Biochemist: What are the two sequences?

Structural biologist: The target is UPF0235 protein A2Z35_02180 from Actinobacteria bacterium RBG_19FT_COMBO_36_27, possibly just one domain of it: MKTENVKLIITPNSAVSGVYGTYKDRIKIKLNSIPEKGRANKELIKFISNKTGVPRKNIKIIAGEKSIYKEISINHDKDLDLTSKLLSD

The starting binder is a nanobody: QVQLQESGGGLVQAGGSLRLSCAASGSDFSGYAMGWYRQAPGKEREFVAGINSIRSTTYADSVKGRFTISRDNDTVYLQMNSLKPEDTAVYYCAAGKGFSVYLRSAVDYWGQGTQVTVSS

This is the structural model for those sequences.
Amino acid sequence: MKTENVKLIITPNSAVSGVYGTYKDRIKIKLNSIPEKGRANKELIKFISNKTGVPRKNIKIIAGEKSIYKEISINHDKDLDLTSKLLSD
Amino acid sequence: QVQLQESGGGLVQAGGSLRLSCAASGSDFSGYAMGWYRQAPGKEREFVAGINSIRSTTYADSVKGRFTISRDNDTVYLQMNSLKPEDTAVYYCAAGKGFSVYLRSAVDYWGQGTQVTVSS
């Protein structure tokens, strides 16, 4: 098991959730959710879980809970970093 | 002629700290992930920590919270705190293309290794 830490920049209230490259060492994610803090964070965890195949319980926001500049931790045992999986569509 | 050169290994008491460095030269490493593996006698080489080209970090759970990986251009560092006897191993710097240093078979370059010995 390993813990992967990923820095994100989040845009809520988008038509389609997705990964849109990087900005200043952050993965850019647009979310199809209202900008209400609890909903956007739940949608983010759901999006990461679906994209990576990691259970939601293993994904935690560790910084920037109330900010568009977030850091998450992902606990997993896969043989490659999930950063590359998030960036490859 | 690519070279990964480790330094900072040595003998330390349990609970102590060491800082490893790895200087990479001989190629452009801007698109590479870099990291650390370790190998204790009679064991397979195992992943310790990695940092990719966008500075996302990954830690084996056995070292999480005690070790910190960081990167400055083509030099990677491993700050090792709260060292335990089970951390005793040869530590190897690793570099892999793209975001892939976390699969041992995908590592493109290895360092020569530096011994870390933690006495009780």

Numbering runs sequentially along each chain, without an antibody scheme. All structures and binding effects here are computed, so experiments might disagree.

Biochemist: Where does the nanobody sit?

Structural biologist: Its CDR2 pairs backbone to backbone with the target's first strand, at Thr3 and Asn5, and also reaches Asp25. Framework residues Asp61 and Lys64 meet the target's N-terminus. CDR3 covers the target's loop from Asp79 to Asp81 and the helix carrying Thr83, Ser84 and Leu87. Each step is compared with the template, meaning the best design so far.

Biochemist: If L103K goes into the binder's CDR3, is the complex more or less stable?

Structural biologist: More stable, by prediction. Leucine and lysine both rest against the target's Asp79, but a positive side chain is plausibly a better neighbour for a carboxylate. Lys103 joins the template.

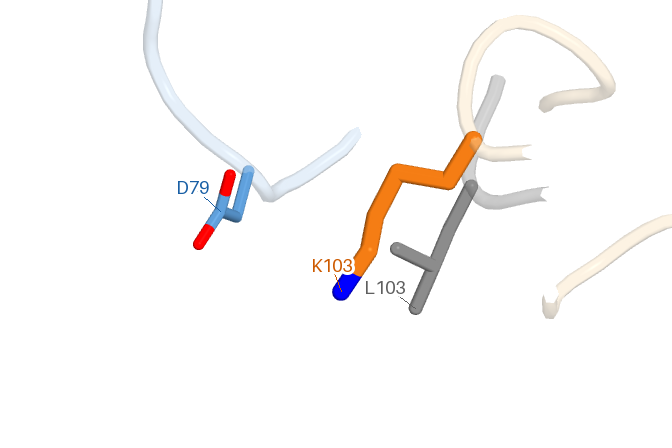
L103K beside the target's Asp79, with the old side chain gray, the new one orange and target residues blue. These views use one predicted model apiece and draw its polar contacts as dashes; the description keeps to bonds found in a majority of the models.

Biochemist: How does binding shift, if at all, with D28N in CDR1 and F99H in CDR3?

Structural biologist: Sharply downward in the prediction, with no reliable placement of the binder. Its Asp28 has no steady target contact, whereas Phe99 covers the target's Asp81, Thr83, Ser84 and Leu87. That makes the lost phenyl ring the likelier cause, though the pair cannot prove it.

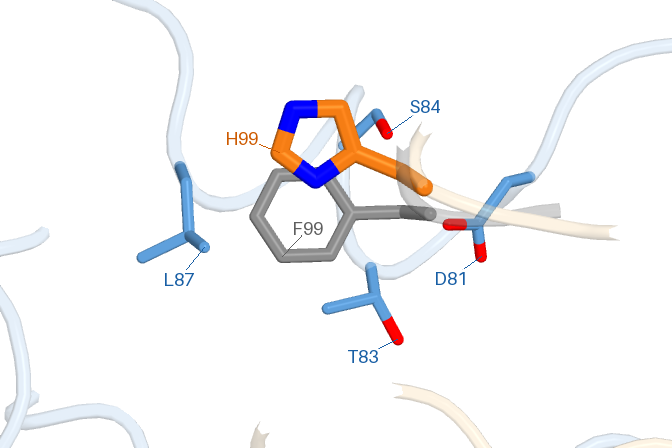
F99H with the target's Asp81, Thr83, Ser84 and Leu87.

Biochemist: What is the predicted effect of R55W in CDR2?

Structural biologist: Negative, strongly so. The binder's Arg55 forms a salt bridge with the target's Asp25, and with tryptophan the docking becomes uncertain. A bulky, mostly nonpolar ring probably makes a poor partner for that acid.

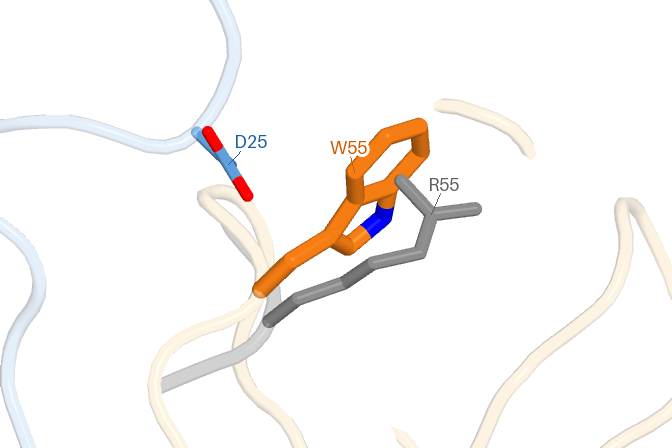
R55W next to the target's Asp25.

Biochemist: Could T58I, also in CDR2, give a tighter hold?

Structural biologist: No, the predicted hold is much looser. The binder's Thr58 lies against the target's Lys2 and Glu4, and the isoleucine variant finds no convincing position. Both side chains are beta-branched, so the extra bulk or missing hydroxyl may be what suits these charged neighbours badly.

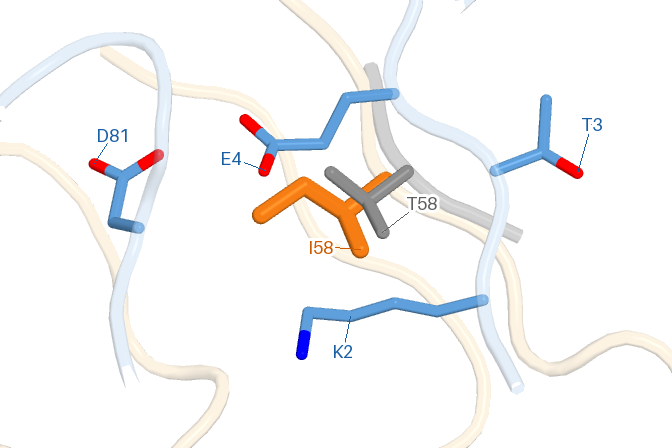
T58I with the target's Lys2, Thr3, Glu4 and Asp81.

Biochemist: Suppose R55W and K103S are introduced together. What happens to binding?

Structural biologist: It would probably weaken. Trp55 leans on the target's Asp25 without a salt bridge, and Ser103 only grazes Asp79, so both acids lose a positive neighbour. The contacts don't explain why this fares less badly than R55W alone.

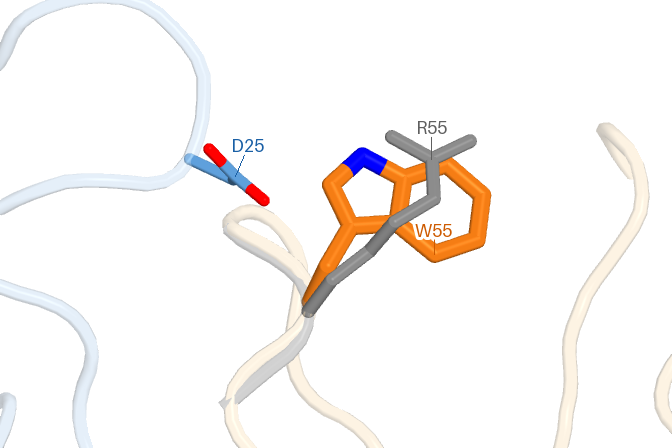
R55W, from the paired substitution, beside the target's Asp25.

Biochemist: Is the Y102H variant, in CDR3, expected to keep, gain or lose binding?

Structural biologist: Likely to gain. In this template Tyr102 touches the target's Lys2. Histidine keeps that contact, meets Asp81 and hydrogen-bonds to the backbone of Leu80, while the binder's Ser100 gains a backbone hydrogen bond to Asp81. The smaller ring seems to fit this loop more closely, and His102 is carried forward.

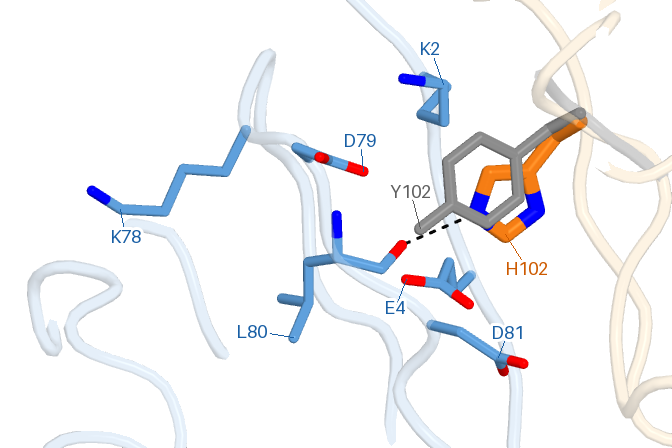
Y102H with the target's Lys2, Glu4 and Lys78 through Asp81.

Biochemist: With S53T in CDR2 and F99E, is the complex more or less stable?

Structural biologist: Much less stable, as modelled. Either residue at 53 just brushes the target's Asp25. Glu99, however, gives up Thr83 and Leu87 and hardly reaches Asp81 and Ser84. The binder's Ile54 also leaves Ile27, Ser56 leaves Val6, and Ser100 loses its backbone bond to Asp81. I suspect the acid replacing a hydrophobic ring, although these substitutions aren't separated.

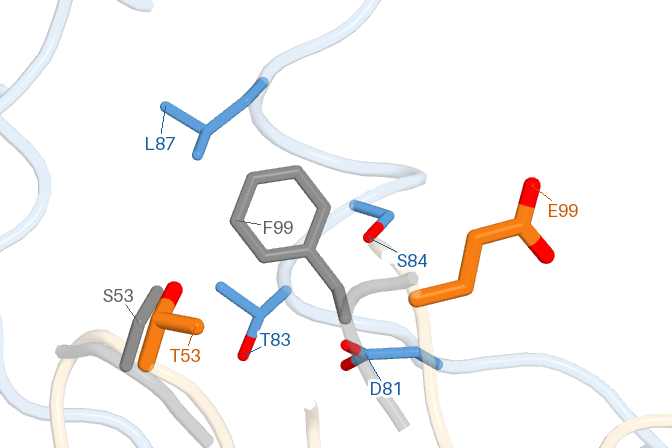
F99E and S53T, shown with the target's Asp81, Thr83, Ser84 and Leu87.

Biochemist: Which way, if any, does S56D in CDR2 shift binding?

Structural biologist: Steeply downward, by prediction. The binder's Ser56 sits against the target's Val6 and hydrogen-bonds to Thr83. Aspartate yields no trustworthy arrangement, perhaps because it pushes a larger, charged group against the valine.

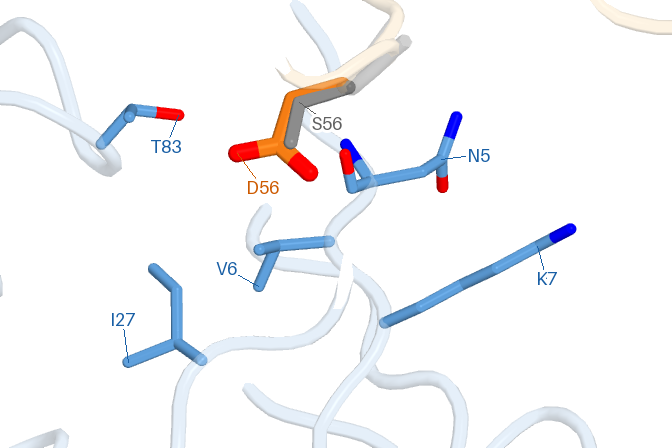
S56D, laid onto the earlier design's pose, with the target's Asn5, Val6, Lys7, Ile27 and Thr83.

Biochemist: And the predicted effect of F99L?

Structural biologist: Negative, by a wide margin. Leucine retains the target's Ser84 but not Thr83 or Leu87. CDR2 loosens too: Asn52 loses its hydrogen bond to Thr83, and Ile54 and Ser56 part from Ile27 and Val6. Hydrophobicity alone seems insufficient without the phenyl ring's reach and shape.

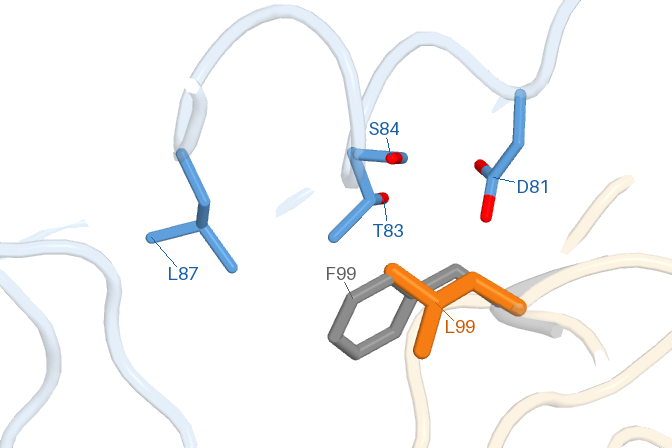
F99L with the target's Asp81, Thr83, Ser84 and Leu87.

Biochemist: Could F99H by itself tighten the hold?

Structural biologist: No, a looser hold is predicted. Histidine likewise keeps only Ser84, while the binder loses Ser56's contact with Val6 and a salt bridge that Lys103 makes with Asp79 in this template. The setback is milder than with leucine, so a flat ring may partly stand in for phenylalanine.

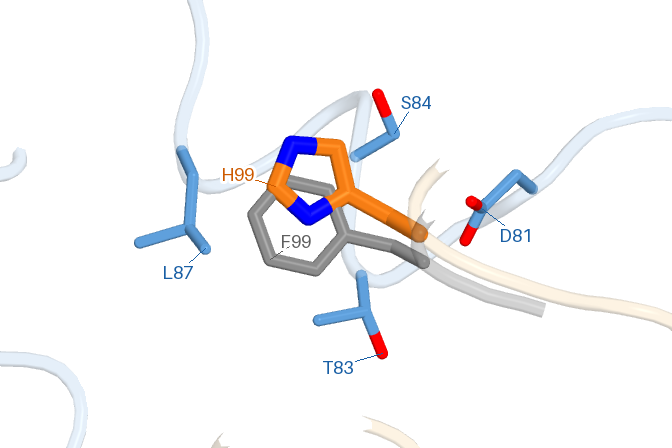
F99H as a single substitution, near the target's Asp81, Thr83, Ser84 and Leu87.

Biochemist: Suppose CDR2 takes T57L. What happens?

Structural biologist: Binding would probably weaken greatly, and the binder no longer settles into a dependable position. Its Thr57 holds the target's Asn5 through both backbone pairing and a further hydrogen bond. Leucine has no hydroxyl and lacks the beta-branching that favors strands, and either could matter.

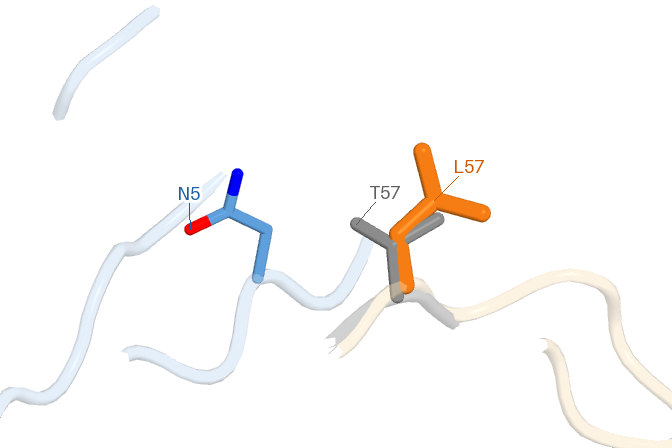
T57L opposite the target's Asn5.

Biochemist: Is S100R, in CDR3, expected to keep, gain or lose binding?

Structural biologist: Likely to lose a great deal. The binder's Ser100 hydrogen-bonds to the target's Asp81, including through its backbone. Arginine still touches Asp81, but those bonds go and no salt bridge replaces them. Opposite charges apparently help little without suitable geometry.

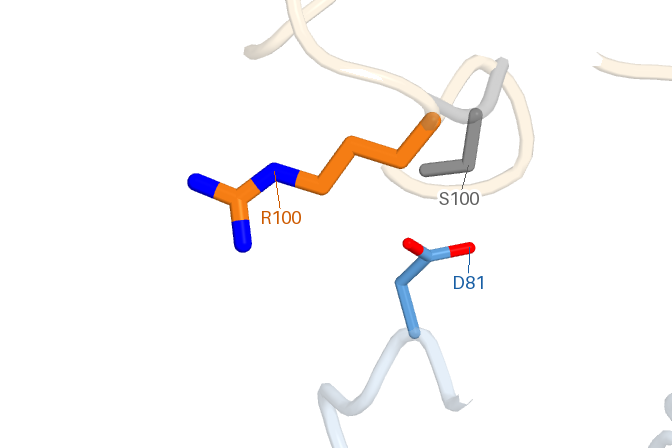
S100R beside the target's Asp81.

Biochemist: Does H102K make the complex more or less stable?

Structural biologist: Far less stable in the prediction, with no well-defined docking. The binder's His102 fits against the target's Lys2 and Asp81 and bonds to Leu80's backbone. A flexible lysine may fail to reproduce that fit, and it brings positive charge close to Lys2.

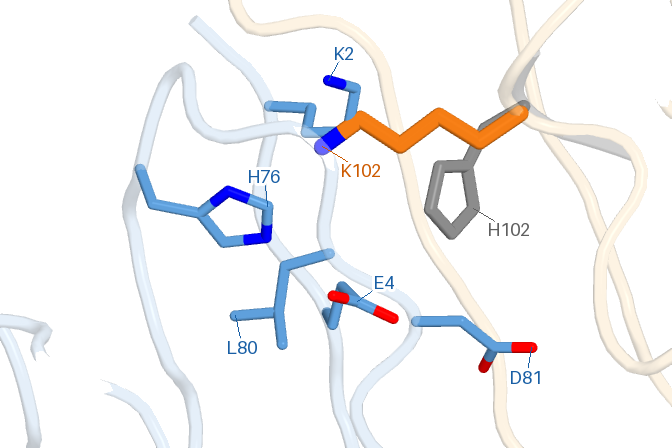
H102K, laid onto the earlier design's pose, with the target's Lys2, Glu4, His76, Leu80 and Asp81.

Biochemist: How does binding shift with R55H and S56A together?

Structural biologist: Strongly upward, by prediction, and both enter the template. His55 trades the salt bridge with the target's Asp25 for a hydrogen bond. Ala56 stays against Val6 but drops the bond to Thr83, and the binder's Ser100 loses its hydrogen bonds to Asp81. A methyl group may suit the valine better, but the contacts don't account for so large a gain, and neither substitution can be credited alone.

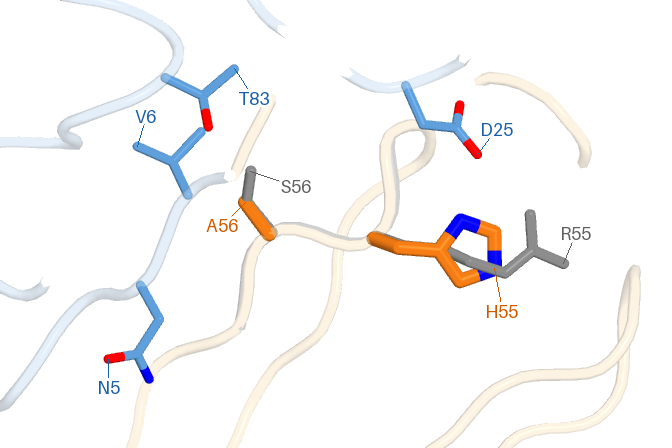
R55H and S56A with the target's Asn5, Val6, Asp25 and Thr83.

Biochemist: A verdict on the predicted effect of Y59H in CDR2?

Structural biologist: Neutral. The binder's residue 59 pairs with the target's Thr3 through its backbone, which histidine does equally well. Thr57 loses a hydrogen bond to Asn5 at little apparent cost. The template keeps tyrosine.

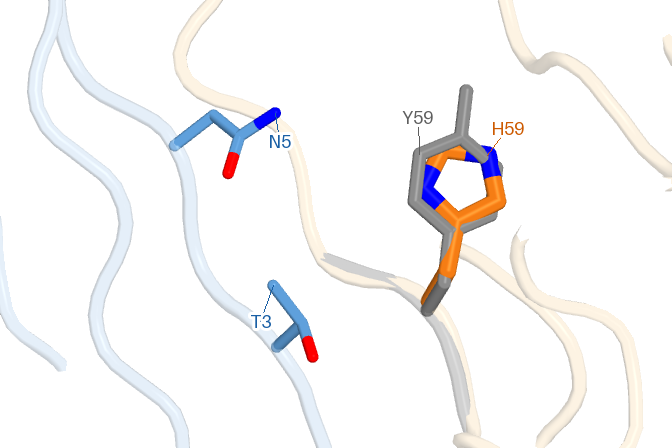
Y59H with the target's Thr3 and Asn5.

Biochemist: Could S100V give a tighter hold?

Structural biologist: No, the modelled hold is looser. Valine touches the target's Asp81 as serine does, but the binder's neighbouring Phe99 loses Ser84. A branched, nonpolar side chain beside the acid may nudge CDR3 out of place.

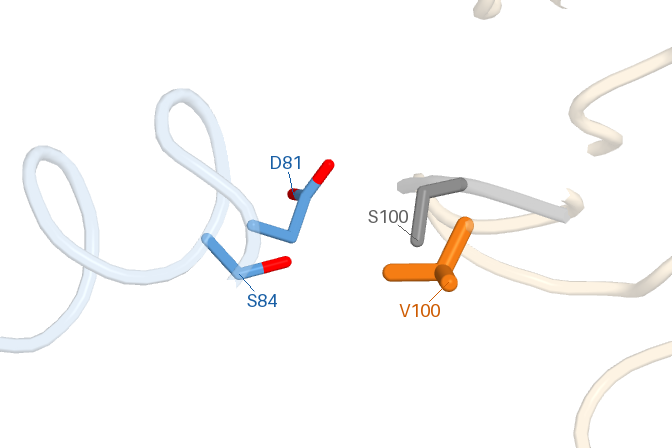
S100V near the target's Asp81 and Ser84.

Biochemist: Suppose T58Y and H102W go in together. What becomes of binding?

Structural biologist: It would probably weaken a lot. Tyr58 keeps the target's Glu4, leaves Lys2, reaches Asp81 and hydrogen-bonds to Thr83. Trp102 touches Lys2 and Asp79 but loses Asp81 and the bond to Leu80's backbone. These large rings may crowd the same region despite their new contacts, though their shares of the loss are unknown.

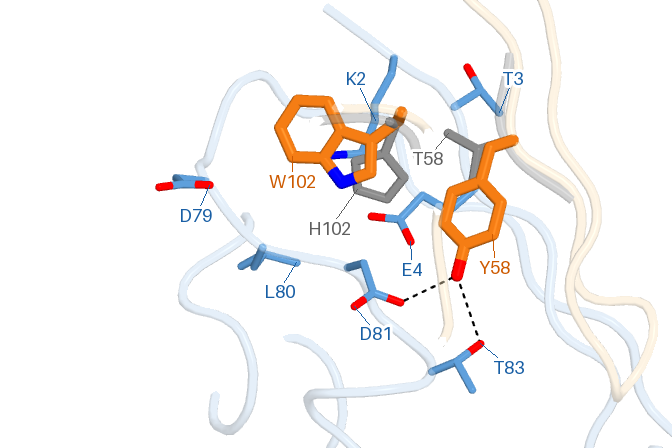
T58Y and H102W with the target's Lys2 through Glu4, Asp79 through Asp81, and Thr83.

Biochemist: Is a variant with H55Q and S100Q expected to keep, gain or lose binding?

Structural biologist: Likely to keep it. Gln55 touches the target's Asp25 without the hydrogen bond, Gln100 stays on Asp81, and the binder's Phe99 loses Ser84. Neutral polar residues seem tolerated here, unless opposing effects cancel. Since Phe99 slips here too, that slip alone probably doesn't explain S100V. The template stands.

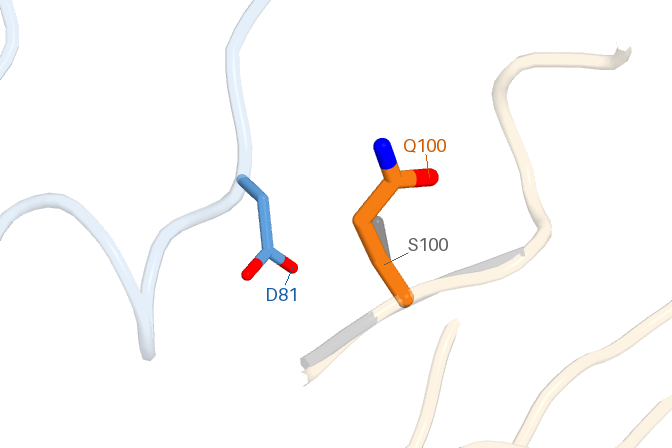
S100Q beside the target's Asp81.

Biochemist: Which design comes out best overall?

Structural biologist: The one carrying R55H, S56A, Y102H and L103K. It is predicted to bind far better than the start, with a confidently modelled interface.

Its sequence is: QVQLQESGGGLVQAGGSLRLSCAASGSDFSGYAMGWYRQAPGKEREFVAGINSIHATTYADSVKGRFTISRDNDTVYLQMNSLKPEDTAVYYCAAGKGFSVHKRSAVDYWGQGTQVTVSS

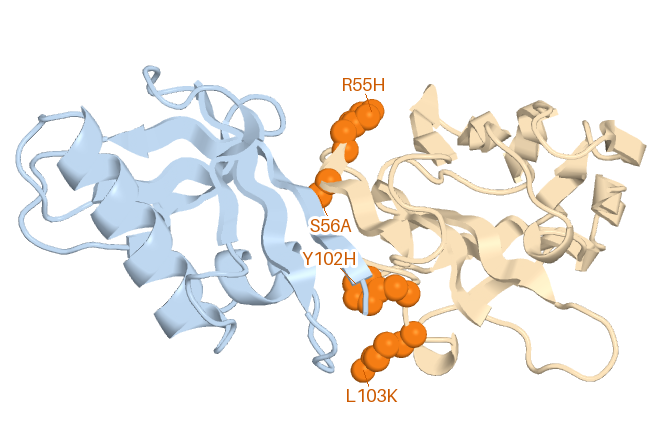
The whole final complex, with the target pale blue, the binder pale orange and side chains that differ from the start as orange spheres.

Biochemist: So what does this target want from a binder?

Structural biologist: The predictions favor a CDR2 strand paired with the target's Thr3 and Asn5, with threonine at binder positions 57 and 58. Position 59 works through its backbone and accepts tyrosine or histidine. Beside the target's Asp25 and Val6, the favored combination is polar His55 with small Ala56, and no salt bridge is needed. The binder's Asn52, Ile54, Asp61 and Lys64 also contribute contacts, but no step varies them.

In CDR3, the predictions favor Phe99 across the target's Thr83, Ser84 and Leu87, a neutral polar residue such as Ser100 at Asp81, His102 bonded to Leu80's backbone, and Lys103 paired with Asp79.

They argue against replacing Phe99, and against tryptophan at 55, aspartate at 56, larger nonpolar residues at 57 or 58, arginine or valine at 100, and lysine at 102. Although this site is rich in acids, positive charge appears to help only where the side chain also fits.